The target was a GNAT family N-acetyltransferase from Actinomycetes, or possibly one domain of it.

Target sequence: MTQFREARPGDFEHIMRLYRQLHPGDPVLHDGSDAAAFAQILGSPGLHLFVLEAEEAIVATTYLNLIPNLTRSVSPYAVIENVVVEETLRGTGLGKQIMAGTLQAAWDAGCYKAMLQTGSRTPATHAFYRACGFSPDAKTAYLARPS

The starting design was a 94-residue minibinder: DERARERIDAAAEEALRAVAARFGADELRVEDRRLKESGGILTLVLFLELETAAGRTDIIAGLSVDEDARVLEAYMIYYDDRRDLYSQERIELE

Computed backbone of the complex, before any changes:
């Protein structure tokens, strides 16, 4: 039994625990910038942290970015980032479940498309995104980094 | 949604008093306030600056209220000396 919902203030440490599984090489921060960013996201209408809660544990999270747009009849679009499922519960359908809720939120907001990117080349990761309804051949991505 | 807005404002006042008491604050100032409604939940985030005997510190308080004007939770995020990082703690409302 799982519940899809928006993150609440009390989820900070639980979400950060999942993010450490997603990016285990990220440094531990001591200046509060993570707490400030979390608070900014919670207070921003176009930004949504979603979670799956199972038996009072947070077992998955996604980050939905709704981007205002002046084309396509002034329809917004969405970018999804930071998709992570609790390490010990992967392969049990939770990822597809939270992605379905996340996409529904994008459609409810009027988005004409939703996008994500992955650097993973593993067949399982790509099969997962295809099962969630994403197409790998729709666009070409270009990446730039600061010098 | 007027009832929820009134409730979250009242809960915020309770939360400010509880935070000030928790840290023994001489002064408390709200530096920024952000309110978001999403999925039937009203969320208020307060960026606070406290003056205490130990010095100045920053605290983030967050509150959520549902469509029925029920407070779902109230939490603060503060610098935890023992962990050398920011930690969360529940705010007990009145």
């Amino acid at each position: 039994m799982t519940q899809f919902r928006e993150a609440r203030p009390g989820d900070f440490e639980h979400i950060m625990r999942l993010y450490r599984q997603l990016h285990p090489g990220d440094p531990v921060l001591h200046d509060g910038s993570d707490a400030a960013a979390f608070a900014q996201i919670l207070g921003s209408p176009g930004l949504h942290l979603f979670v799956l809660e199972a038996e009072e544990a947070i077992v998955a999270t996604t980050y939905l970015n709704l981007i205002p747009n002046l084309t396509r009849s002034v329809s917004p679009y969405a970018v999804i980032e930071n998709v992570v499922v609790e390490e010990t519960l992967r392969g049990t359908g939770l990822g597809k479940q939270i992605m379905a809720g996340t996409l529904q939120a994008a459609w409810d907001a009027g988005c004409y498309k939703a996008m994500l990117q992955t650097g993973s080349r593993t067949p399982a990761t790509h099969a997962f995104y295809r099962a969630c309804g994403f197409s790998p051949d729709a666009k070409t991505a270009y990446l730039a980094r600061p010098s | 949604d007027e009832r929820a807005r009134e409730r979250i404002d009242a809960a915020a006042e309770e939360a400010l008093r509880a935070v000030a008491a928790r840290f023994g604050a001489d002064e408390l100032r709200v530096e920024d306030r952000r309110l978001k409604e999403s999925g039937g939940i009203l969320t208020l985030v307060l960026f606070l600056e406290l003056e205490t005997a130990a010095g100045r510190t920053d605290i983030i308080a967050g509150l959520s209220v549902d469509e029925d004007a029920r407070v779902l939770e109230a939490y603060m995020i503060y610098y935890d000396d023992r962990r050398d990082l920011y930690s969360q703690e529940r705010i007990e409302l009145e």

The site included two helical stretches of the target, P9 to E13 and A35 to G43, bordered by loop residues such as R8, H30 and P45 and by strand residues E6, L47 and H48. The binder faced it with side chains from five strands. All structures and effects described here were computed, and none was confirmed by experiment. Each mutant was made from the best design so far, called the template, and compared with it.

## Mutant 1: F47Y

F47Y was a much poorer predicted binder. In the template, binder F47 on strand 2 rested against target A39, whereas the mutant could not be placed reliably on the target. Tyrosine adds only a hydroxyl, which may have lacked room or a polar partner beside this small, nonpolar residue.

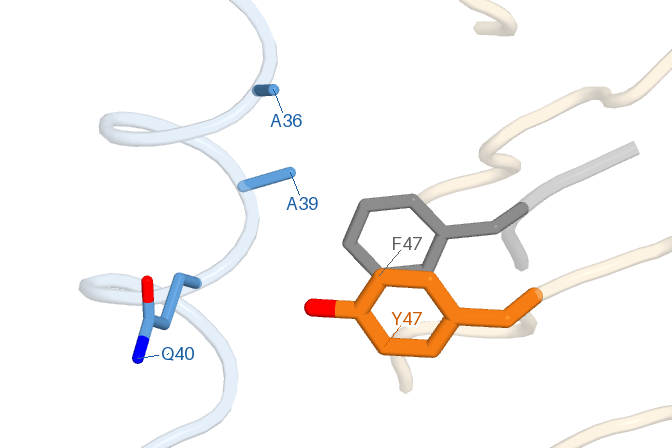
Binder F47Y near target A36, A39 and Q40, with the old side chain gray, the new one orange and target residues blue. Throughout, dashed lines are the polar contacts of just the one model drawn; the text goes by what most predictions agree on, which may be fewer bonds.

## Mutant 2: Y79F

Y79F came out far behind in the prediction. Either ring at this strand 4 position only grazed target H30. Elsewhere, binder D84 stopped packing against H30 and binder Y86 lost target A35. Removing the hydroxyl may have shifted neighboring strand 5, but the mutated residue's own contacts did not explain the loss.

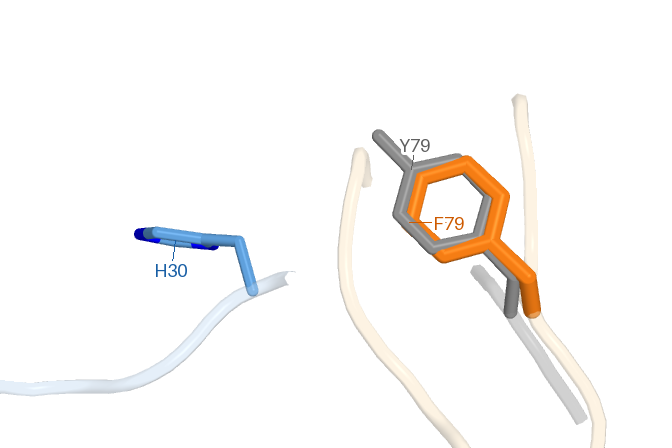
Binder Y79F beside target H30.

## Mutant 3: K36R/F47Y/E73Q

K36R/F47Y/E73Q was expected to hurt badly, and it yielded no dependable binding geometry. In the template, binder K36 and E73 formed salt bridges with target E6 and R8, respectively. Arginine kept the first charge and glutamine removed the second. F47Y had been just as disruptive alone, so this mutant said little about the other two mutations.

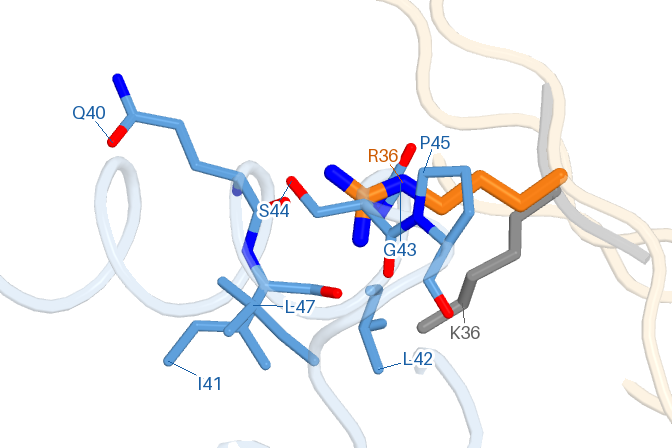
Binder K36R, with the mutant laid onto the template's pose, near target Q40 to P45 and L47.

## Mutant 4: K36R

On its own, K36R was a poorer predicted binder. Binder K36, on strand 1, paired with target E6, hydrogen-bonded to the backbone of I41, L42, S44 and L47, and packed along L42 to P45. Arginine retained these polar contacts and added a hydrogen bond to target H48, but lost the packing. Binder R34 also left target G43. The broad guanidinium group probably fitted this helix end less snugly than lysine's compact amine.

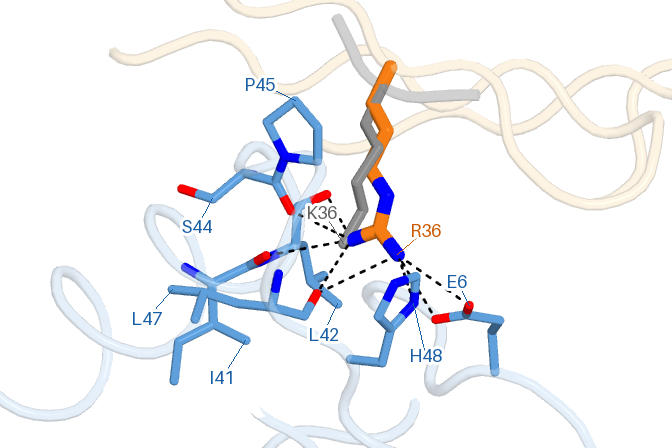
Binder K36R among target E6, I41, L42, S44, P45, L47 and H48.

## Mutant 5: K36I

With K36I the design fell far behind in the prediction, and no credible complex emerged. Isoleucine can neither donate side-chain hydrogen bonds nor pair with target E6. Together with K36R, this suggested that the free backbone carbonyls at the end of the target helix called for a positive donor, preferably a slender one.

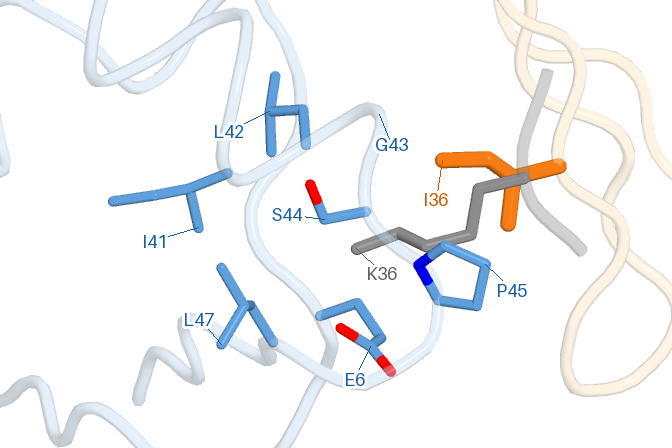
Binder K36I near target E6, I41 to P45 and L47.

## Mutant 6: D84G

D84G was a far poorer predicted binder. Binder D84, on strand 5, packed against target H30 and made a backbone hydrogen bond to it, while glycine kept only a faint contact. Binder E73 also came close to the like-charged target D11. Glycine can make the same backbone bond, so its flexibility may have loosened this edge of the sheet.

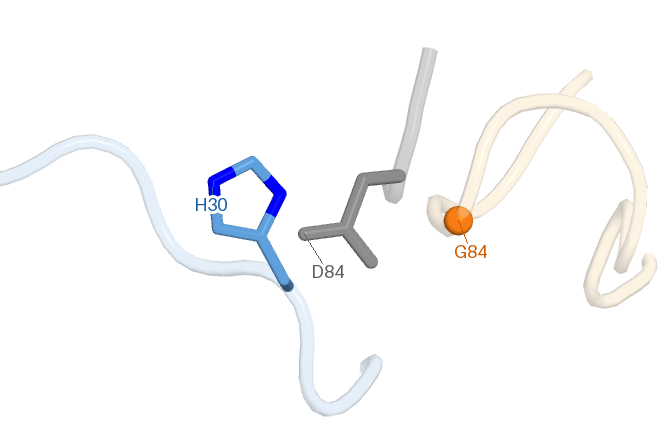
Binder D84G beside target H30.

## Mutant 7: F47L/L63F/Y75I

The prediction put F47L/L63F/Y75I far behind the template. Binder L47 made no consistent target contact where phenylalanine had reached A39. F63 brushed target P9 as leucine had, and I75 still covered P9 and G10. Binder R34 gained target Q40, but binder E73 lost its packing on R8, I77 its packing on F38, and R83 its salt bridge with E13. No single mutation could be blamed for these scattered losses.

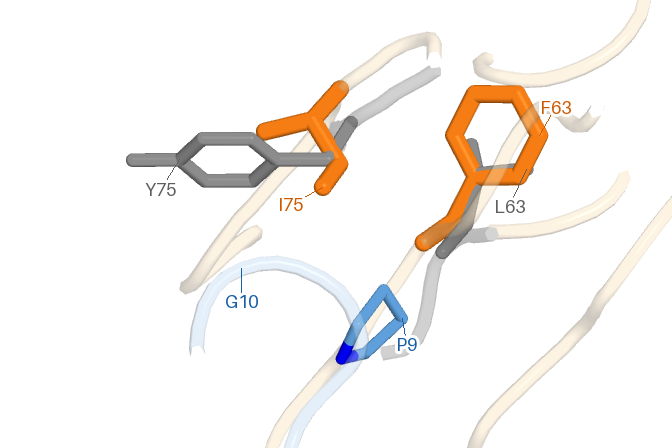
Binder Y75I and L63F near target P9 and G10.

## Mutant 8: Q88L

Q88L was expected to hurt severely. Binder Q88, on strand 5, hydrogen-bonded to the backbone of target G10, F12 and E13 and packed against G10 and E13. With leucine, the binder had no reliable placement. A bulky nonpolar group here may have covered polar backbone atoms without satisfying them.

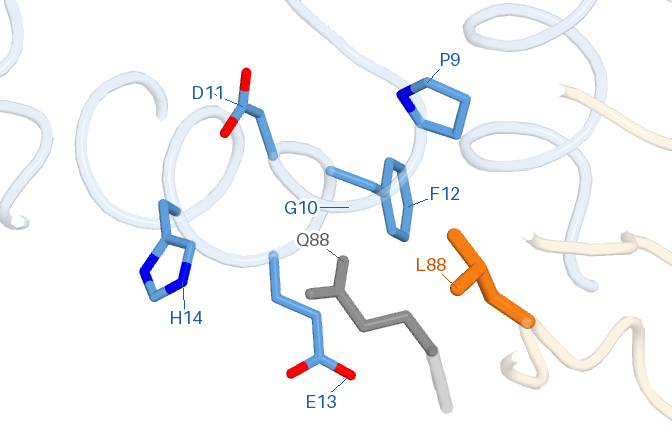
Binder Q88L near target P9 to H14.

## Mutant 9: Y86F

Y86F came out about level in the prediction, so the template was retained. Both rings at this strand 5 position lay against target D31, G32 and A35. The ring apparently supplied the useful contact, with little contribution from the hydroxyl.

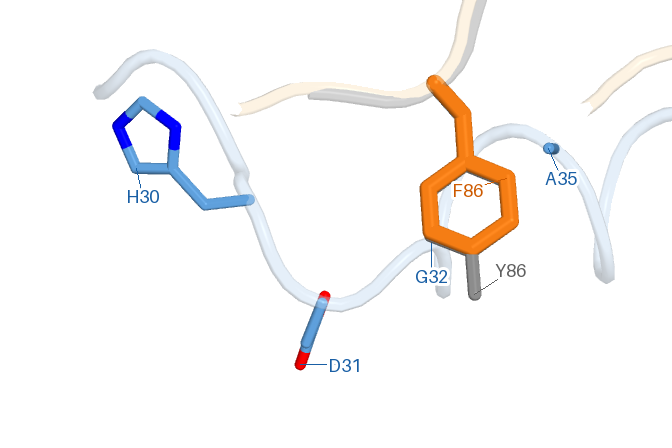
Binder Y86F beside target H30, D31, G32 and A35.

## Mutant 10: L35I/F47H/Y79W

L35I/F47H/Y79W was a much poorer predicted binder, with no trustworthy pose. In the template, binder L35 and Y79 had only skimmed target G43 and H30, while F47 packed on A39. Histidine's polarity could have been unwelcome beside that alanine, but the bulk of tryptophan or the branching of isoleucine could also have contributed.

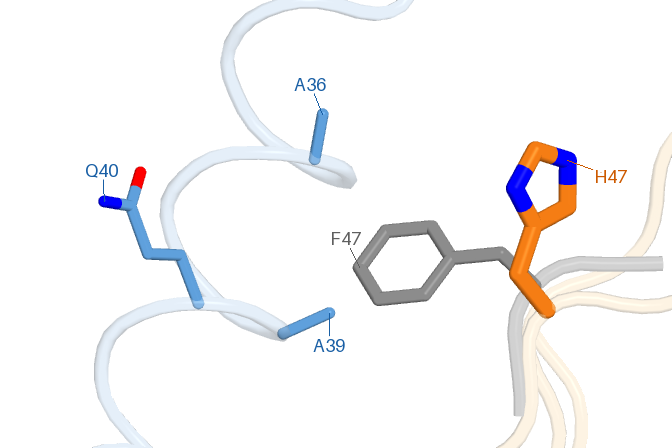
Binder F47H near target A36, A39 and Q40.

## Mutant 11: Y75A/Y79N/Q88A

Y75A/Y79N/Q88A came out ahead in the prediction and became the template. Binder A75 kept target P9 but gave up G10, and N79 made no lasting target contact. A88 lost the glutamine's hydrogen bonds and only brushed P9, G10 and E13, while binder S87 gained a hydrogen bond to target E13.

Smaller side chains may have let the sheet settle more comfortably against the target, although none of the three mutations was isolated. The hydrogen bonds of Q88 were dispensable in this setting, so the trouble with Q88L may have involved leucine's nonpolar bulk.

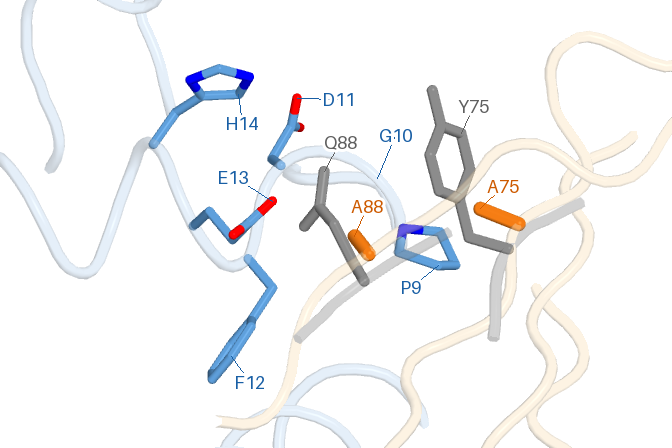
Binder Q88A and Y75A near target P9 to H14.

## Mutant 12: F47Y/D84E/A88F

F47Y/D84E/A88F was expected to hurt greatly, and its position on the target was left uncertain. D84E lengthened a binder residue that hydrogen-bonded to and packed on target H30, and A88F put a large ring where alanine had just reached P9, G10 and E13. Either might have caused crowding, but F47Y alone had already been enough to unsettle the starting design.

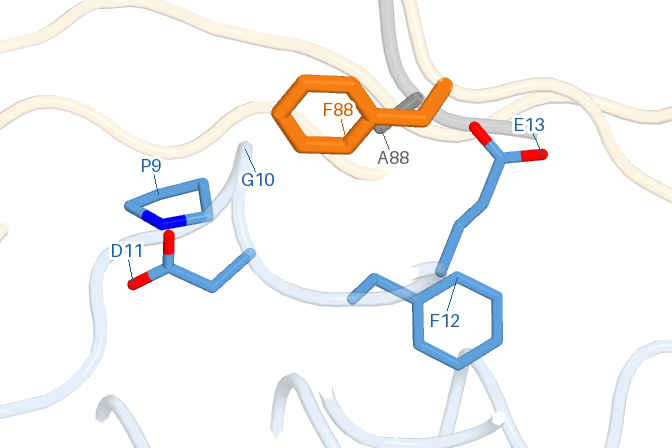
Binder A88F, with the mutant laid onto the template's pose, near target P9 to E13.

## Mutant 13: E73D

E73D was a better predicted binder and was carried forward. Like glutamate, aspartate at this strand 4 position packed on target R8 and hydrogen-bonded to the backbone of G10, but it also packed on P9. Binder L72 gained contact with R8, while binder R83 and S87 lost their polar links to target E13. The shorter acid probably allowed a closer fit at the start of the helix, where a negative charge is generally favorable.

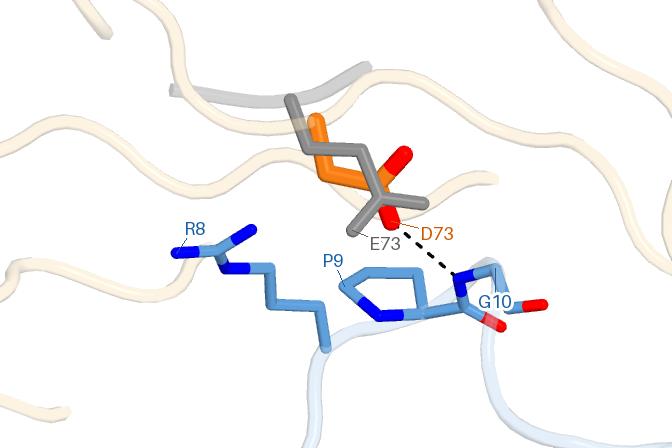
Binder E73D beside target R8, P9 and G10.

## Mutant 14: I77V

I77V left the design far behind in the prediction. Binder I77, on strand 4, reached both target F12 and F38, whereas valine reached only F12. Losing one methyl group probably opened a gap in the hydrophobic contact spanning the two target helices.

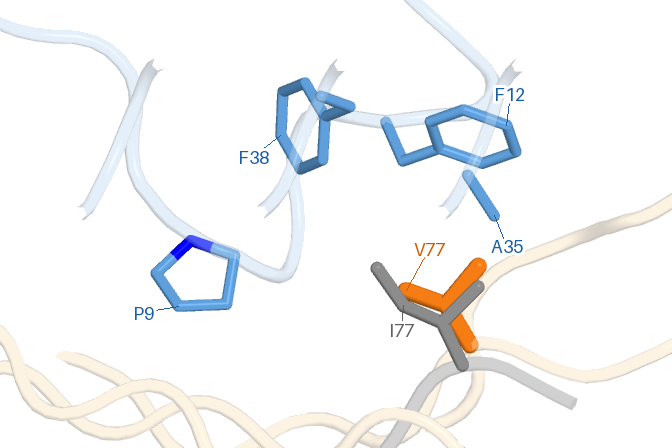
Binder I77V near target P9, F12, A35 and F38.

## Mutant 15: L35A/I60R/D73N

L35A/I60R/D73N was a far poorer predicted binder. Binder position 35 remained marginal to target G43. On strand 3, R60 kept target A39 but lost A35, and N73 kept R8 and the G10 hydrogen bond but lost P9. Binder K36 also lost its bond to the backbone of target S44. Putting a charge against alanines and neutralizing the acid beside R8 were both plausible costs, but they could not be separated.

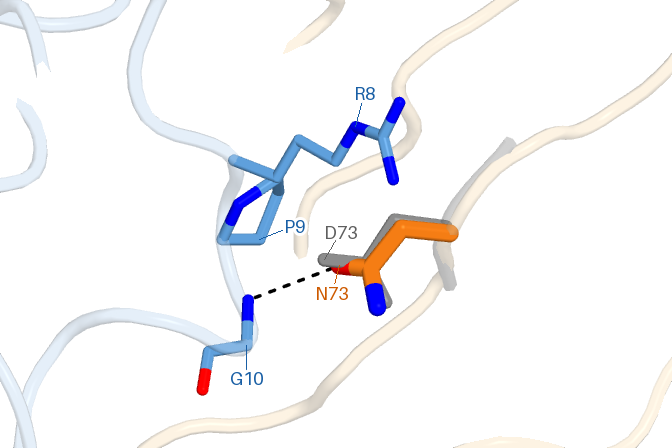
Binder D73N beside target R8, P9 and G10.

## Mutant 16: V45M

V45M was expected to help, and it became the template. Binder V45, on strand 2, had packed on target A39 and L42, and methionine kept both while extending to P9. Binder R34, T43 and F47 also gained packing on target Q40, L42 and A36, respectively. The longer, flexible side chain seemed to fill nonpolar space between the helices that valine could not reach.

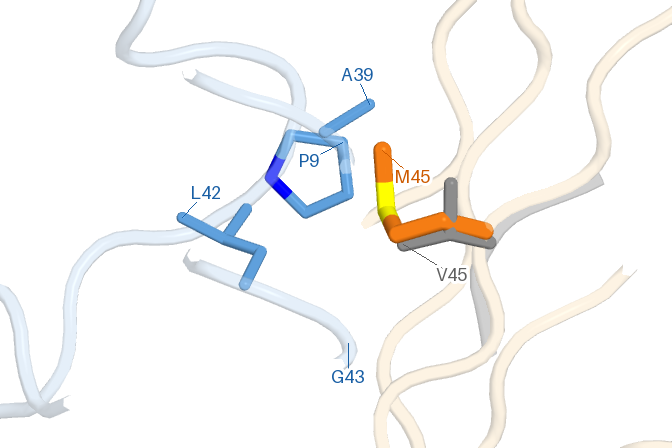
Binder V45M among target P9, A39, L42 and G43.

## Mutant 17: R34Y

R34Y made little difference to predicted binding and was not adopted. Tyrosine on strand 1 lay against target Q40 and G43, just as arginine had. Binder D84 gained a hydrogen bond to target H30 and binder Y86 gained packing on D31, without a net benefit. Position 34 appeared to offer surface contact that did not depend on charge.

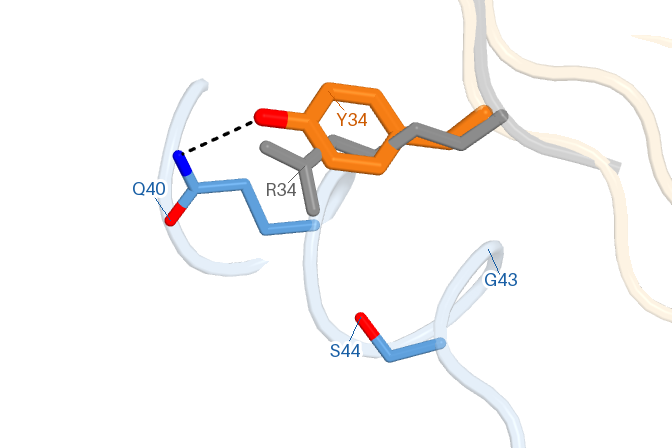
Binder R34Y near target Q40, G43 and S44.

## The final design and the target's preferences

The best design was mutant 16, which carried V45M/E73D/Y75A/Y79N/Q88A. It was a much better predicted binder than the start, with a confidently modelled interface.

Final sequence: DERARERIDAAAEEALRAVAARFGADELRVEDRRLKESGGILTLMLFLELETAAGRTDIIAGLSVDEDARVLDAAMIYNDDRRDLYSAERIELE

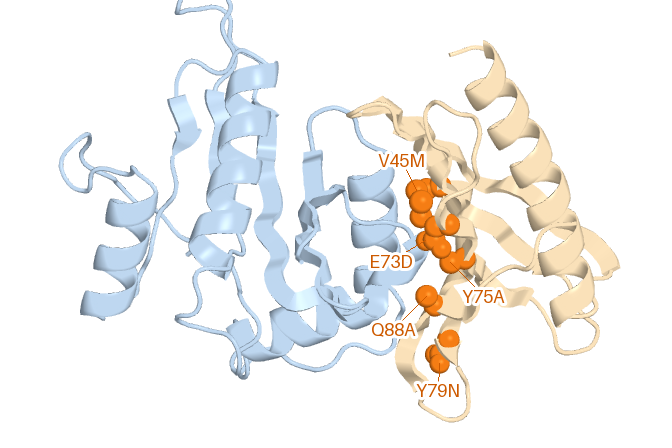
The whole final complex, with the target pale blue, the binder pale orange and side chains that differ from the start as orange spheres.

The predictions favored a close-fitting hydrophobic center: binder M45 reaching target P9, A39 and L42, F47 against A36 and A39, and I77 spanning F12 and F38. Binder I60 covered target A35 and A39, although it was never varied alone. Around this center they favored lysine at binder position 36 for the backbone at the end of one target helix, a short acid at 73 for R8 to G10 at the start of the other, and aspartate at 84 against H30. Smaller residues at binder positions 75, 79 and 88 were favored as a set. Tyrosine and phenylalanine served about equally at 86, as did arginine and tyrosine at 34.

The predictions argued against tyrosine at binder position 47, arginine or isoleucine at 36, valine at 77, phenylalanine at 79, glycine at 84 and leucine at 88. Overall, they favored nonpolar side chains long enough to bridge the target's helices, with compact polar groups at the helix ends.